The target was the UPF0311 protein MSMEG_5035, from Actinomycetota.

Target sequence: MITTTLVGIDAVPAFEHLLDIRIAFTDVHIFNTPTGMRLTYVIDHGRCVGPRIAADVLPGGGDWVVFGSDRVARLDVRATLRTDDGALIHLTNTGRVQMDKQASDRLMAGELIGHEQMHARSSPLFETDDERYRWLNATHTVALHQLSLSEVQYRVFAVR

Starting binder sequence: RSRAERELILAFLAYAFGVPDDPELVDEILSAIQRSKRGELTEEEAEREVKRFRRKLEEWRRRQ

Computed backbone of the complex, before any changes:
Amino acid sequence: MITTTLVGIDAVPAFEHLLDIRIAFTDVHIFNTPTGMRLTYVIDHGRCVGPRIAADVLPGGGDWVVFGSDRVARLDVRATLRTDDGALIHLTNTGRVQMDKQASDRLMAGELIGHEQMHARSSPLFETDDERYRWLNATHTVALHQLSLSEVQYRVFAVR
Amino acid sequence: RSRAERELILAFLAYAFGVPDDPELVDEILSAIQRSKRGELTEEEAEREVKRFRRKLEEWRRRQ
């Protein structure tokens, strides 16, 4: 008998390392809008590496960040990856980043902020029709972040 | 990108992640960054703006 759980699910999700992503930025555009402060990061290049995939992050993508009055950065990444064996993959990533004063001071000093020094999580999604990588289309993820003013690093885990 | 412009961006990013909402200070910093990006500040003027905003950030921190 199901007695006390709303939906009858006892399982806790398992996670498996899928890939790491490093993205370097060439610029950031910062301005106010009625919906919040906008930070638009311009992707220069990047690298994506895991047990089943190796790819470049192509230029032309970005992160369209909105920073709200609650001091939470809301990430909105779009990019194209090209695998070493020639497949194209679209990357979409939404996330949340929150830092305390110590982390922001270190960021101002030009340091790389580690994943334990802030609350930063995202859920990258991948889209492709290449047969070698179509398994990515149904993959849900969670990522841990490290970042500096010119670079972001993601450690991406698939939800099993 | 000039050194002074990078320092303005650094100061603003530290402000955005660490300082409570101060709309007037945010507007001043954004205005300085936009003028710098449009080439409307000399390097010397931009450095003065960076120093000014660092001082305001430090004053804000002392009040916390």

All structures and binding effects described here were computed, so however plausible they seem, none is a measurement.

Trial 1, R1E/F17T, ranked worse than the starting design. Binder Arg1 had formed a salt bridge with target Asp27, while Phe17, in the binder's first helix, had rested against target Phe67, Ala73 and Met99. The variant could not be placed reliably. Charge reversal beside an aspartate and loss of a large hydrophobic ring were both plausible causes.

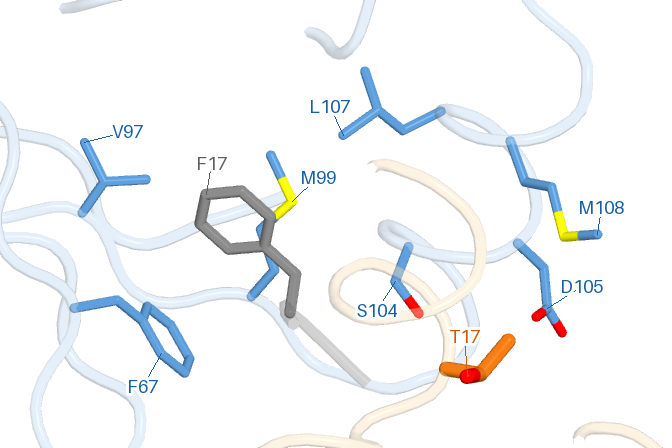
F17T, overlaid on the earlier pose near target Phe67, Val97 and Met99, with the old side chain gray, the new one orange and target residues blue. Only one of the repeated predictions is pictured each time, with dashes for its possible hydrogen bonds; the discussion ignores those that don't recur across predictions.

In trial 2, L13T/F17K was predicted to be very harmful. Binder Leu13 had only grazed target Leu39, Tyr41 and Leu149, and again the variant's position was uncertain. Both edits brought polar groups to a largely hydrophobic surface, where shedding water would probably be costly, especially for lysine.

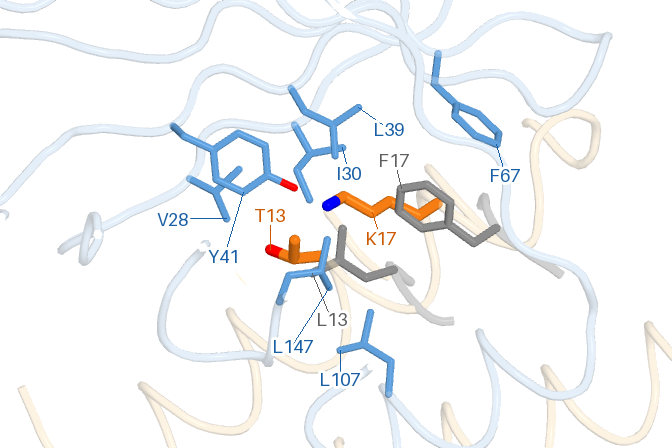
F17K and L13T with target Leu39, Tyr41, Phe67 and Leu107.

R1A/L13Q, in trial 3, was expected to hurt. Binder Phe17 was intact this time, yet no dependable pose emerged. Alanine could not form the salt bridge to target Asp27, and glutamine put an amide where leucine had faced nonpolar side chains. Their effects could not be separated, and the starting design remained the incumbent.

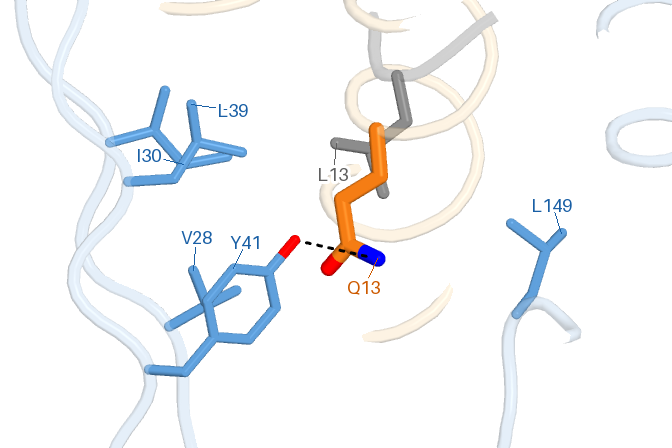
L13Q with target Leu39, Tyr41 and Leu149.

With A11V/L30I in trial 4, the modelled interface improved greatly. Binder Ala11 had scarcely reached target Met108, whereas valine sat against it. In the binder's second helix, Ile30 met target Ile30 as leucine had done, and binder Phe12 gained contact with target Leu39. The branched side chains may have fitted the hydrophobic surface more closely, though neither was tested alone. This variant became the incumbent.

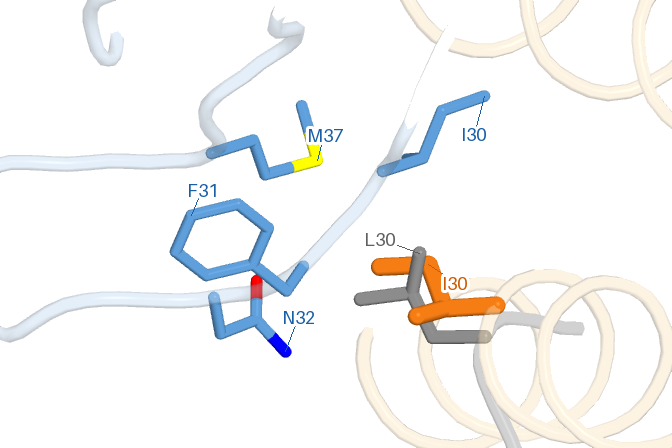
L30I with target Ile30, Phe31, Asn32 and Met37.

Trial 5 introduced G18H/R61W, which ranked better. Gly18, at the end of the binder's first helix, had made no lasting contact. Histidine lay against target Asp100 and Ser104, hydrogen bonding to the backbone of the former and to the serine. In the binder's third helix, Trp61 kept arginine's contact with target Lys101 without the neighbouring positive charge, but gave up a hydrogen bond to Ser104 and a salt bridge to Asp105. The new bonds, the relief of repulsion or both apparently outweighed those losses, and both edits were carried forward.

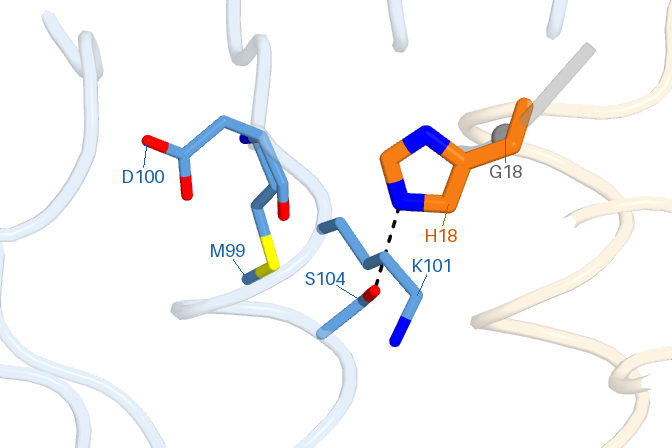
G18H with target Asp100, Lys101 and Ser104.

The modelled interface deteriorated with L10I/L13I in trial 6. Binder Ile10 retained leucine's partners, target Leu107, Met108 and Leu149, and Ile13 added target Leu39 to its contact with Leu107. Binder His18, however, no longer nestled against target Ser104. The contacts explained little, although branching close to the backbone may have shifted how the helix sat.

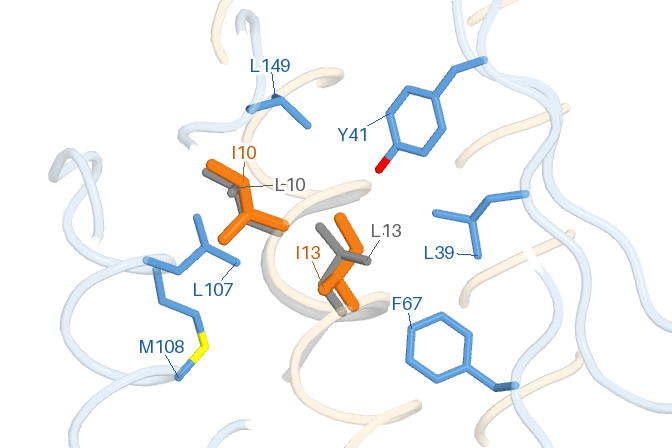
L10I and L13I with target Leu39, Leu107, Met108 and Leu149.

In trial 7, A16R/Q34N ranked far worse. Binder Arg16 touched target Phe67 as alanine had, but brought a long, positive side chain near target Arg71, whose hydrogen bond to the backbone of binder Val19 disappeared. The shorter binder Asn34 lost glutamine's hydrogen bond to the backbone of target Ile30. Crowding at position 16 was one possible cause, since binder Leu13 and Ile30 also lost contacts.

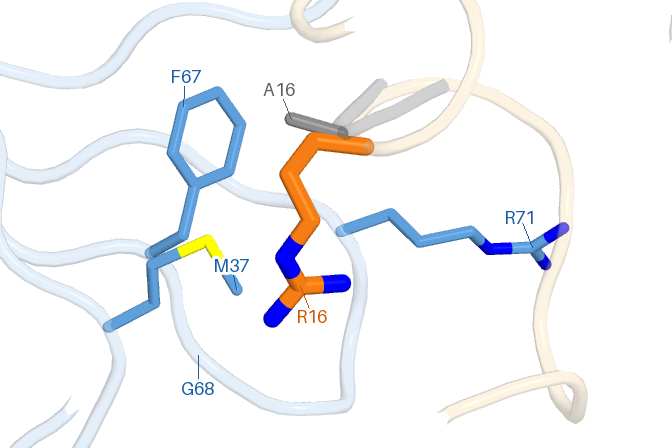
A16R with target Met37, Phe67 and Arg71.

F17M, the only edit in trial 8, was predicted to be very harmful. The binder's phenylalanine had contacted target Phe67, Ala73, Val97, Gln98 and Met99; methionine retained only Phe67 and Met99. Binder Leu57 also parted from target Met108. Hydrophobicity alone appeared insufficient in this pocket, which a flat ring filled more completely than a flexible chain.

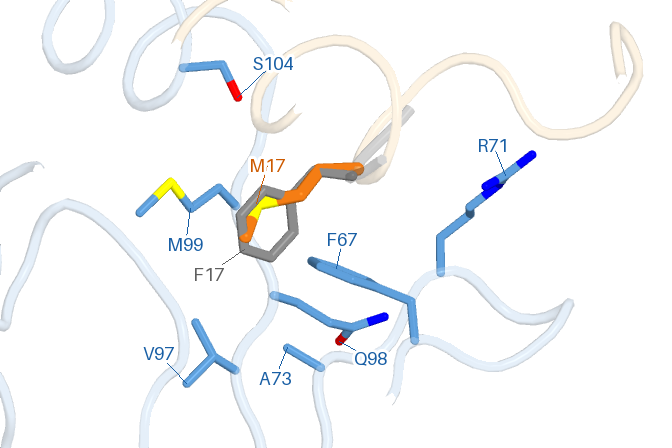
F17M with target Phe67, Ala73, Val97, Gln98 and Met99.

Trial 9 tested L13Y/I30F, and the modelled interface deteriorated sharply. Binder Tyr13 extended beyond target Leu107 to Leu39, Tyr41 and Leu149, and hydrogen bonded to Tyr41. Binder Phe30 kept target Ile30 but lost Phe31, and the hydrogen bond from binder Asp27 to target Asn32 broke. Either ring may have been too bulky for its site. Extra contacts at one position did not guarantee a better overall fit.

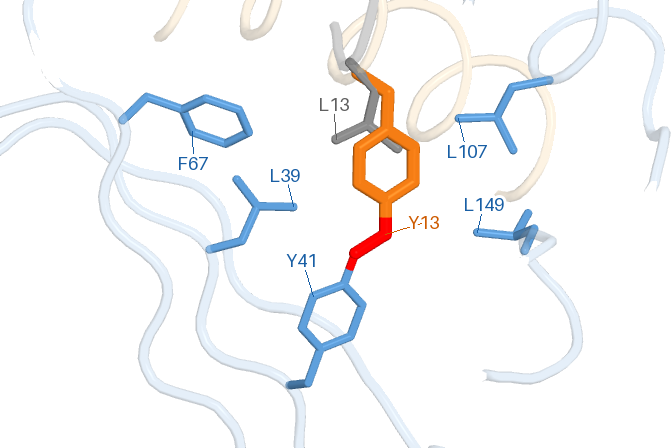
L13Y with target Leu39, Tyr41, Leu107 and Leu149.

F17L was expected to hurt badly in trial 10. Like methionine, the binder's leucine reached target Phe67 and Met99 but missed Ala73, Val97 and Gln98. Binder Leu13 and Leu57 also lost their respective contacts with target Leu107 and Met108. The repeated pattern suggested that the phenyl ring both filled its pocket and helped seat the rest of the binder.

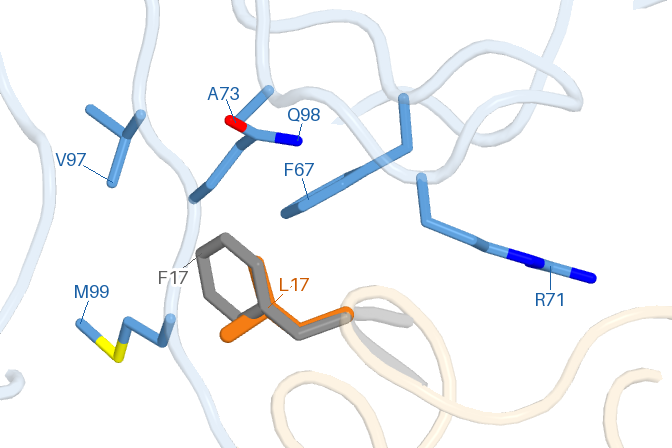
F17L with target Phe67, Ala73, Val97 and Met99.

Trial 11 made the edit R1M, which was predicted to be helpful. The binder's terminal arginine had hydrogen bonded to the backbone of target Thr26 and paired with Asp27. Methionine merely brushed target Asp27, Val28 and Leu149, and binder Gln34 lost its hydrogen bond to target Ile30. The contacts did not explain the gain, but the salt bridge was evidently dispensable, which pointed toward the accompanying edits in trials 1 and 3. Met1 entered the incumbent.

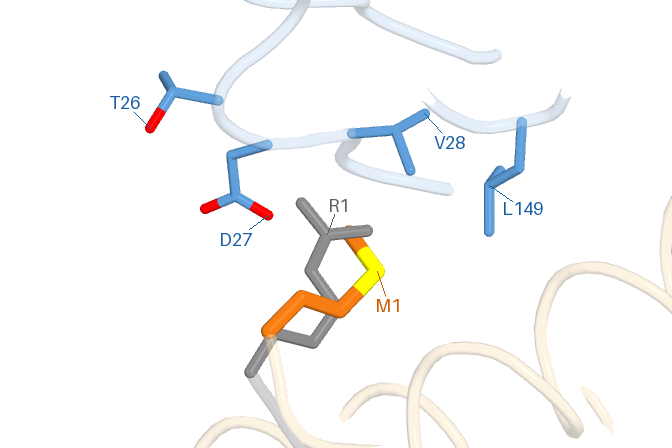
R1M with target Thr26, Asp27, Val28 and Leu149.

P20D/I30S ranked worse in trial 12. In the loop after the binder's first helix, Asp20 made fuller contact with target Arg71 than proline had. Binder Ser30 exchanged hydrophobic contact with target Ile30 and Phe31 for a hydrogen bond to the Ile30 backbone. That may have been a poor trade, although removing proline could also have loosened the loop.

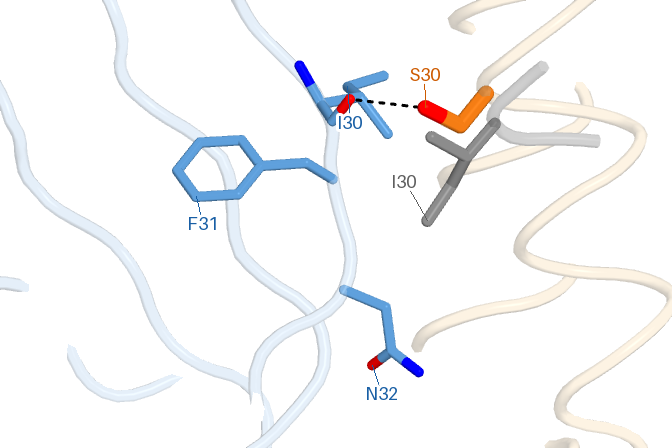
I30S with target Ile30, Phe31 and Asn32.

In trial 13, A16M/R54F was predicted to do great harm. Binder Met16 kept alanine's contacts with target Met37 and Phe67, and its backbone hydrogen bonded to Arg71. Binder Phe54 leaned on target Met108, which arginine had only skimmed. Meanwhile, binder Leu13, Val26 and Ile30 drew away from target Leu107, Met37 and Phe31, respectively. Position 16 had now been enlarged in two unfavorable pairs, both with losses at Leu107 and Phe31, suggesting that a long side chain there wedged the surfaces apart.

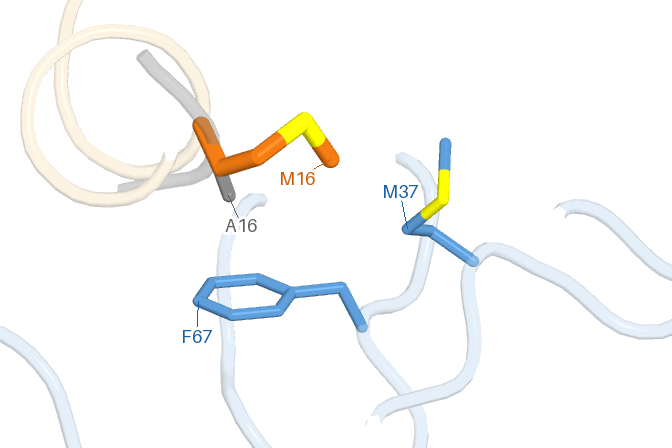
A16M with target Met37 and Phe67.

The modelled interface improved with E7L/L10A in trial 14. Binder Glu7 had made no persistent contact, but leucine reached target Met108 and Leu149. One helical turn away, binder Ala10 kept target Leu107 and Met108 while relinquishing Leu149. Binder Arg6 gained a hydrogen bond to the Leu149 backbone, and Met1 settled against target Thr26 and Val28. The pair in effect moved a leucine along the helix, perhaps letting its beginning lie closer to the target. Both edits were kept.

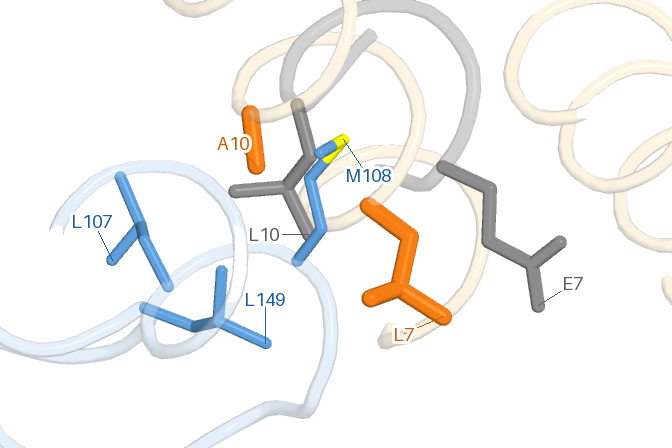
L10A and E7L with target Leu107, Met108 and Leu149.

E45Q, in trial 15, was predicted to be harmless and left the incumbent in place. Neither side chain at this position in the binder's third helix engaged the target consistently, so removing the charge presumably mattered little.

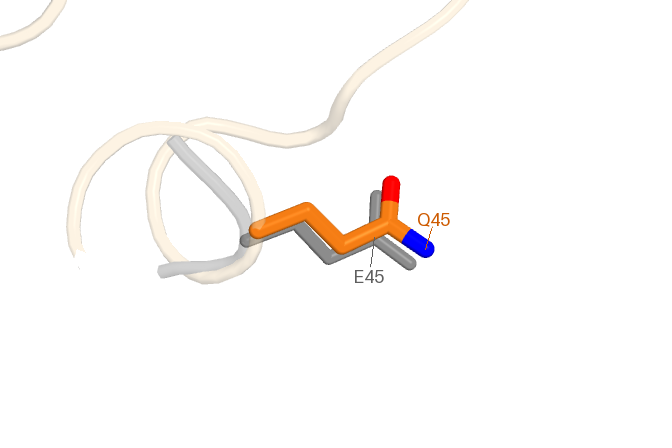
E45Q, with no target residue near enough to be drawn.

Trial 16, A10G/D21E, ranked about level with the incumbent and was not adopted. Binder Gly10 lost alanine's contact with target Leu107 and only lightly touched Met108 and Leu149, while loop residue 21 remained marginal to target Arg71. Binder Arg6 lost its bond to target Leu149, but Leu13 and Tyr15 gained contact with target Leu107 and Met37, respectively. These changes may have offset one another.

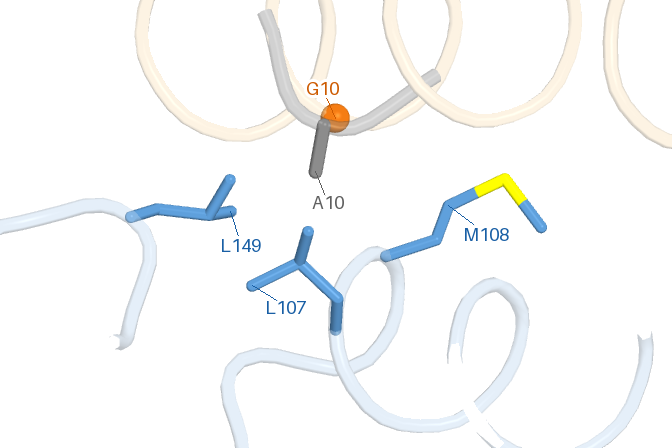
A10G with target Leu107, Met108 and Leu149.

In trial 17, E5K/F17W was expected to hurt. Binder Lys5 removed a negative charge near target Asp27 but found no stable partner. Binder Trp17 retained target Phe67, Val97 and Met99 and hydrogen bonded to the Val97 backbone, yet lost Ala73 and Gln98. Binder Val11 and Val26 lost contacts too. The larger ring probably fitted the pocket less well, though a contribution from lysine could not be excluded.

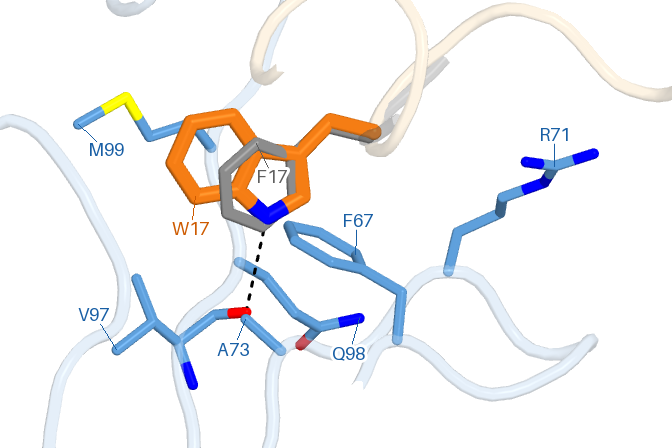
F17W with target Phe67, Ala73, Val97, Gln98 and Met99.

With I30L/K37R in trial 18, the modelled interface deteriorated. Binder Leu30 still met target Ile30 and Phe31, and Arg37 preserved lysine's salt bridge to target Asp27 and hydrogen bond to the Val28 backbone. These unchanged contacts offered no explanation. Farther away, binder Met1 lost target Thr26 and Asp27, and Arg6 lost its bond to target Leu149, hinting at a small shift in pose.

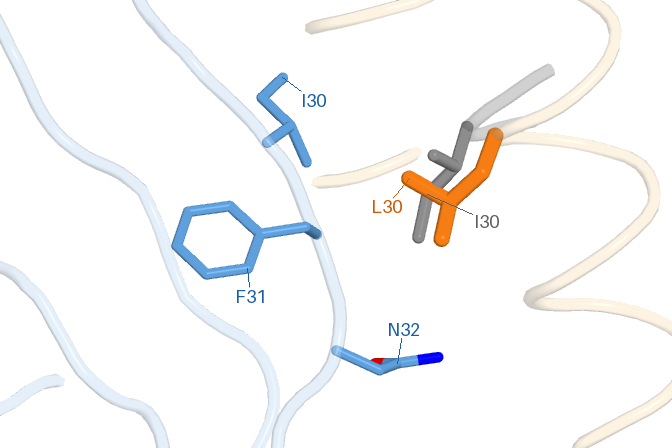
I30L with target Ile30, Phe31 and Asn32.

L13F ranked worse in trial 19. The binder's phenylalanine kept leucine's contacts with target Leu39 and Phe67 and added Leu107. However, binder Met1 left target Thr26, Arg6 lost its hydrogen bond to target Leu149, and Leu7 lost contact with that same leucine. The ring may have propped up the beginning of the helix. Together with the earlier polar, isoleucine and tyrosine variants, this suggested that the site suited both the shape and the hydrophobicity of leucine.

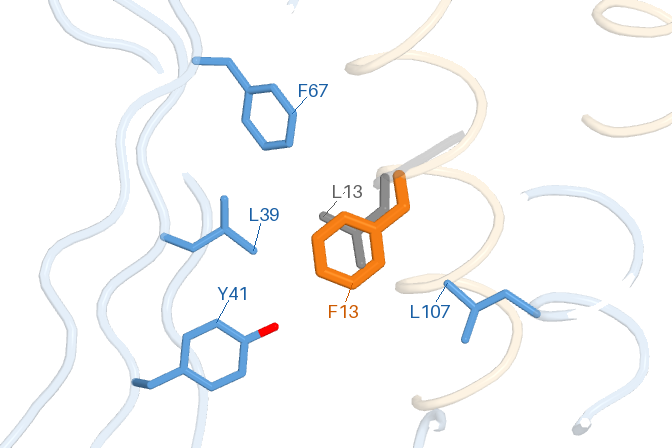
L13F with target Leu39, Tyr41, Phe67 and Leu107.

The best design overall was the incumbent from trial 14, carrying R1M/E7L/L10A/A11V/G18H/L30I/R61W. It ranked far better than the starting design, and its interface was predicted with confidence.

Final binder sequence: MSRAERLLIAVFLAYAFHVPDDPELVDEIISAIQRSKRGELTEEEAEREVKRFRRKLEEWWRRQ

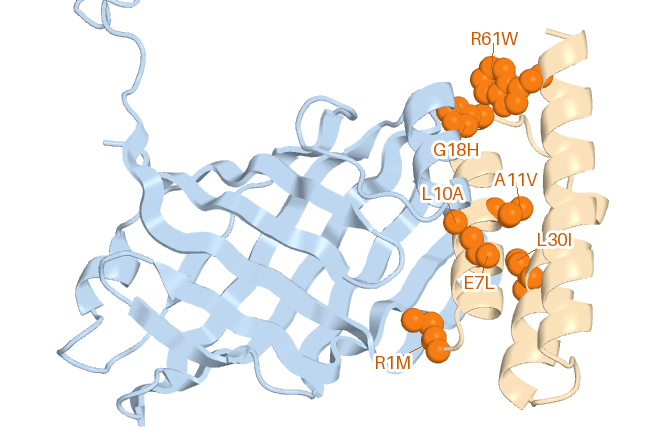
The final complex, with the target pale blue, the binder pale orange and the side chains that differ from the start shown as orange spheres.

Against this target, the predictions favored a closely fitted hydrophobic face on the binder's first helix. Its clearest requirement was Phe17, in the pocket formed by target Phe67, Ala73, Val97, Gln98 and Met99, followed by Leu13 against target Leu39 and Phe67. Binder Leu7, a small residue at position 10 and Val11 covered the target's Leu107, Met108 and Leu149 patch, supported at Met108 by binder Ala14, Arg54 and Leu57. Binder Phe12, a small Ala16 and Ile30 covered the other side, around target Ile30, Phe31, Met37 and Phe67.

At the rim, the favored design used binder His18 to hydrogen bond with target Ser104, Lys37 to pair with target Asp27, and Trp61 to lie along target Lys101. Methionine was preferred to arginine at binder position 1. Many of these preferences came from paired edits and were less certain than those tested alone.

The predictions argued against replacing binder Phe17 or Leu13 and, more tentatively, against long side chains at position 16 and polar or aromatic ones at position 30. They also disfavored added bulk that gained a local contact while displacing the rest of the interface.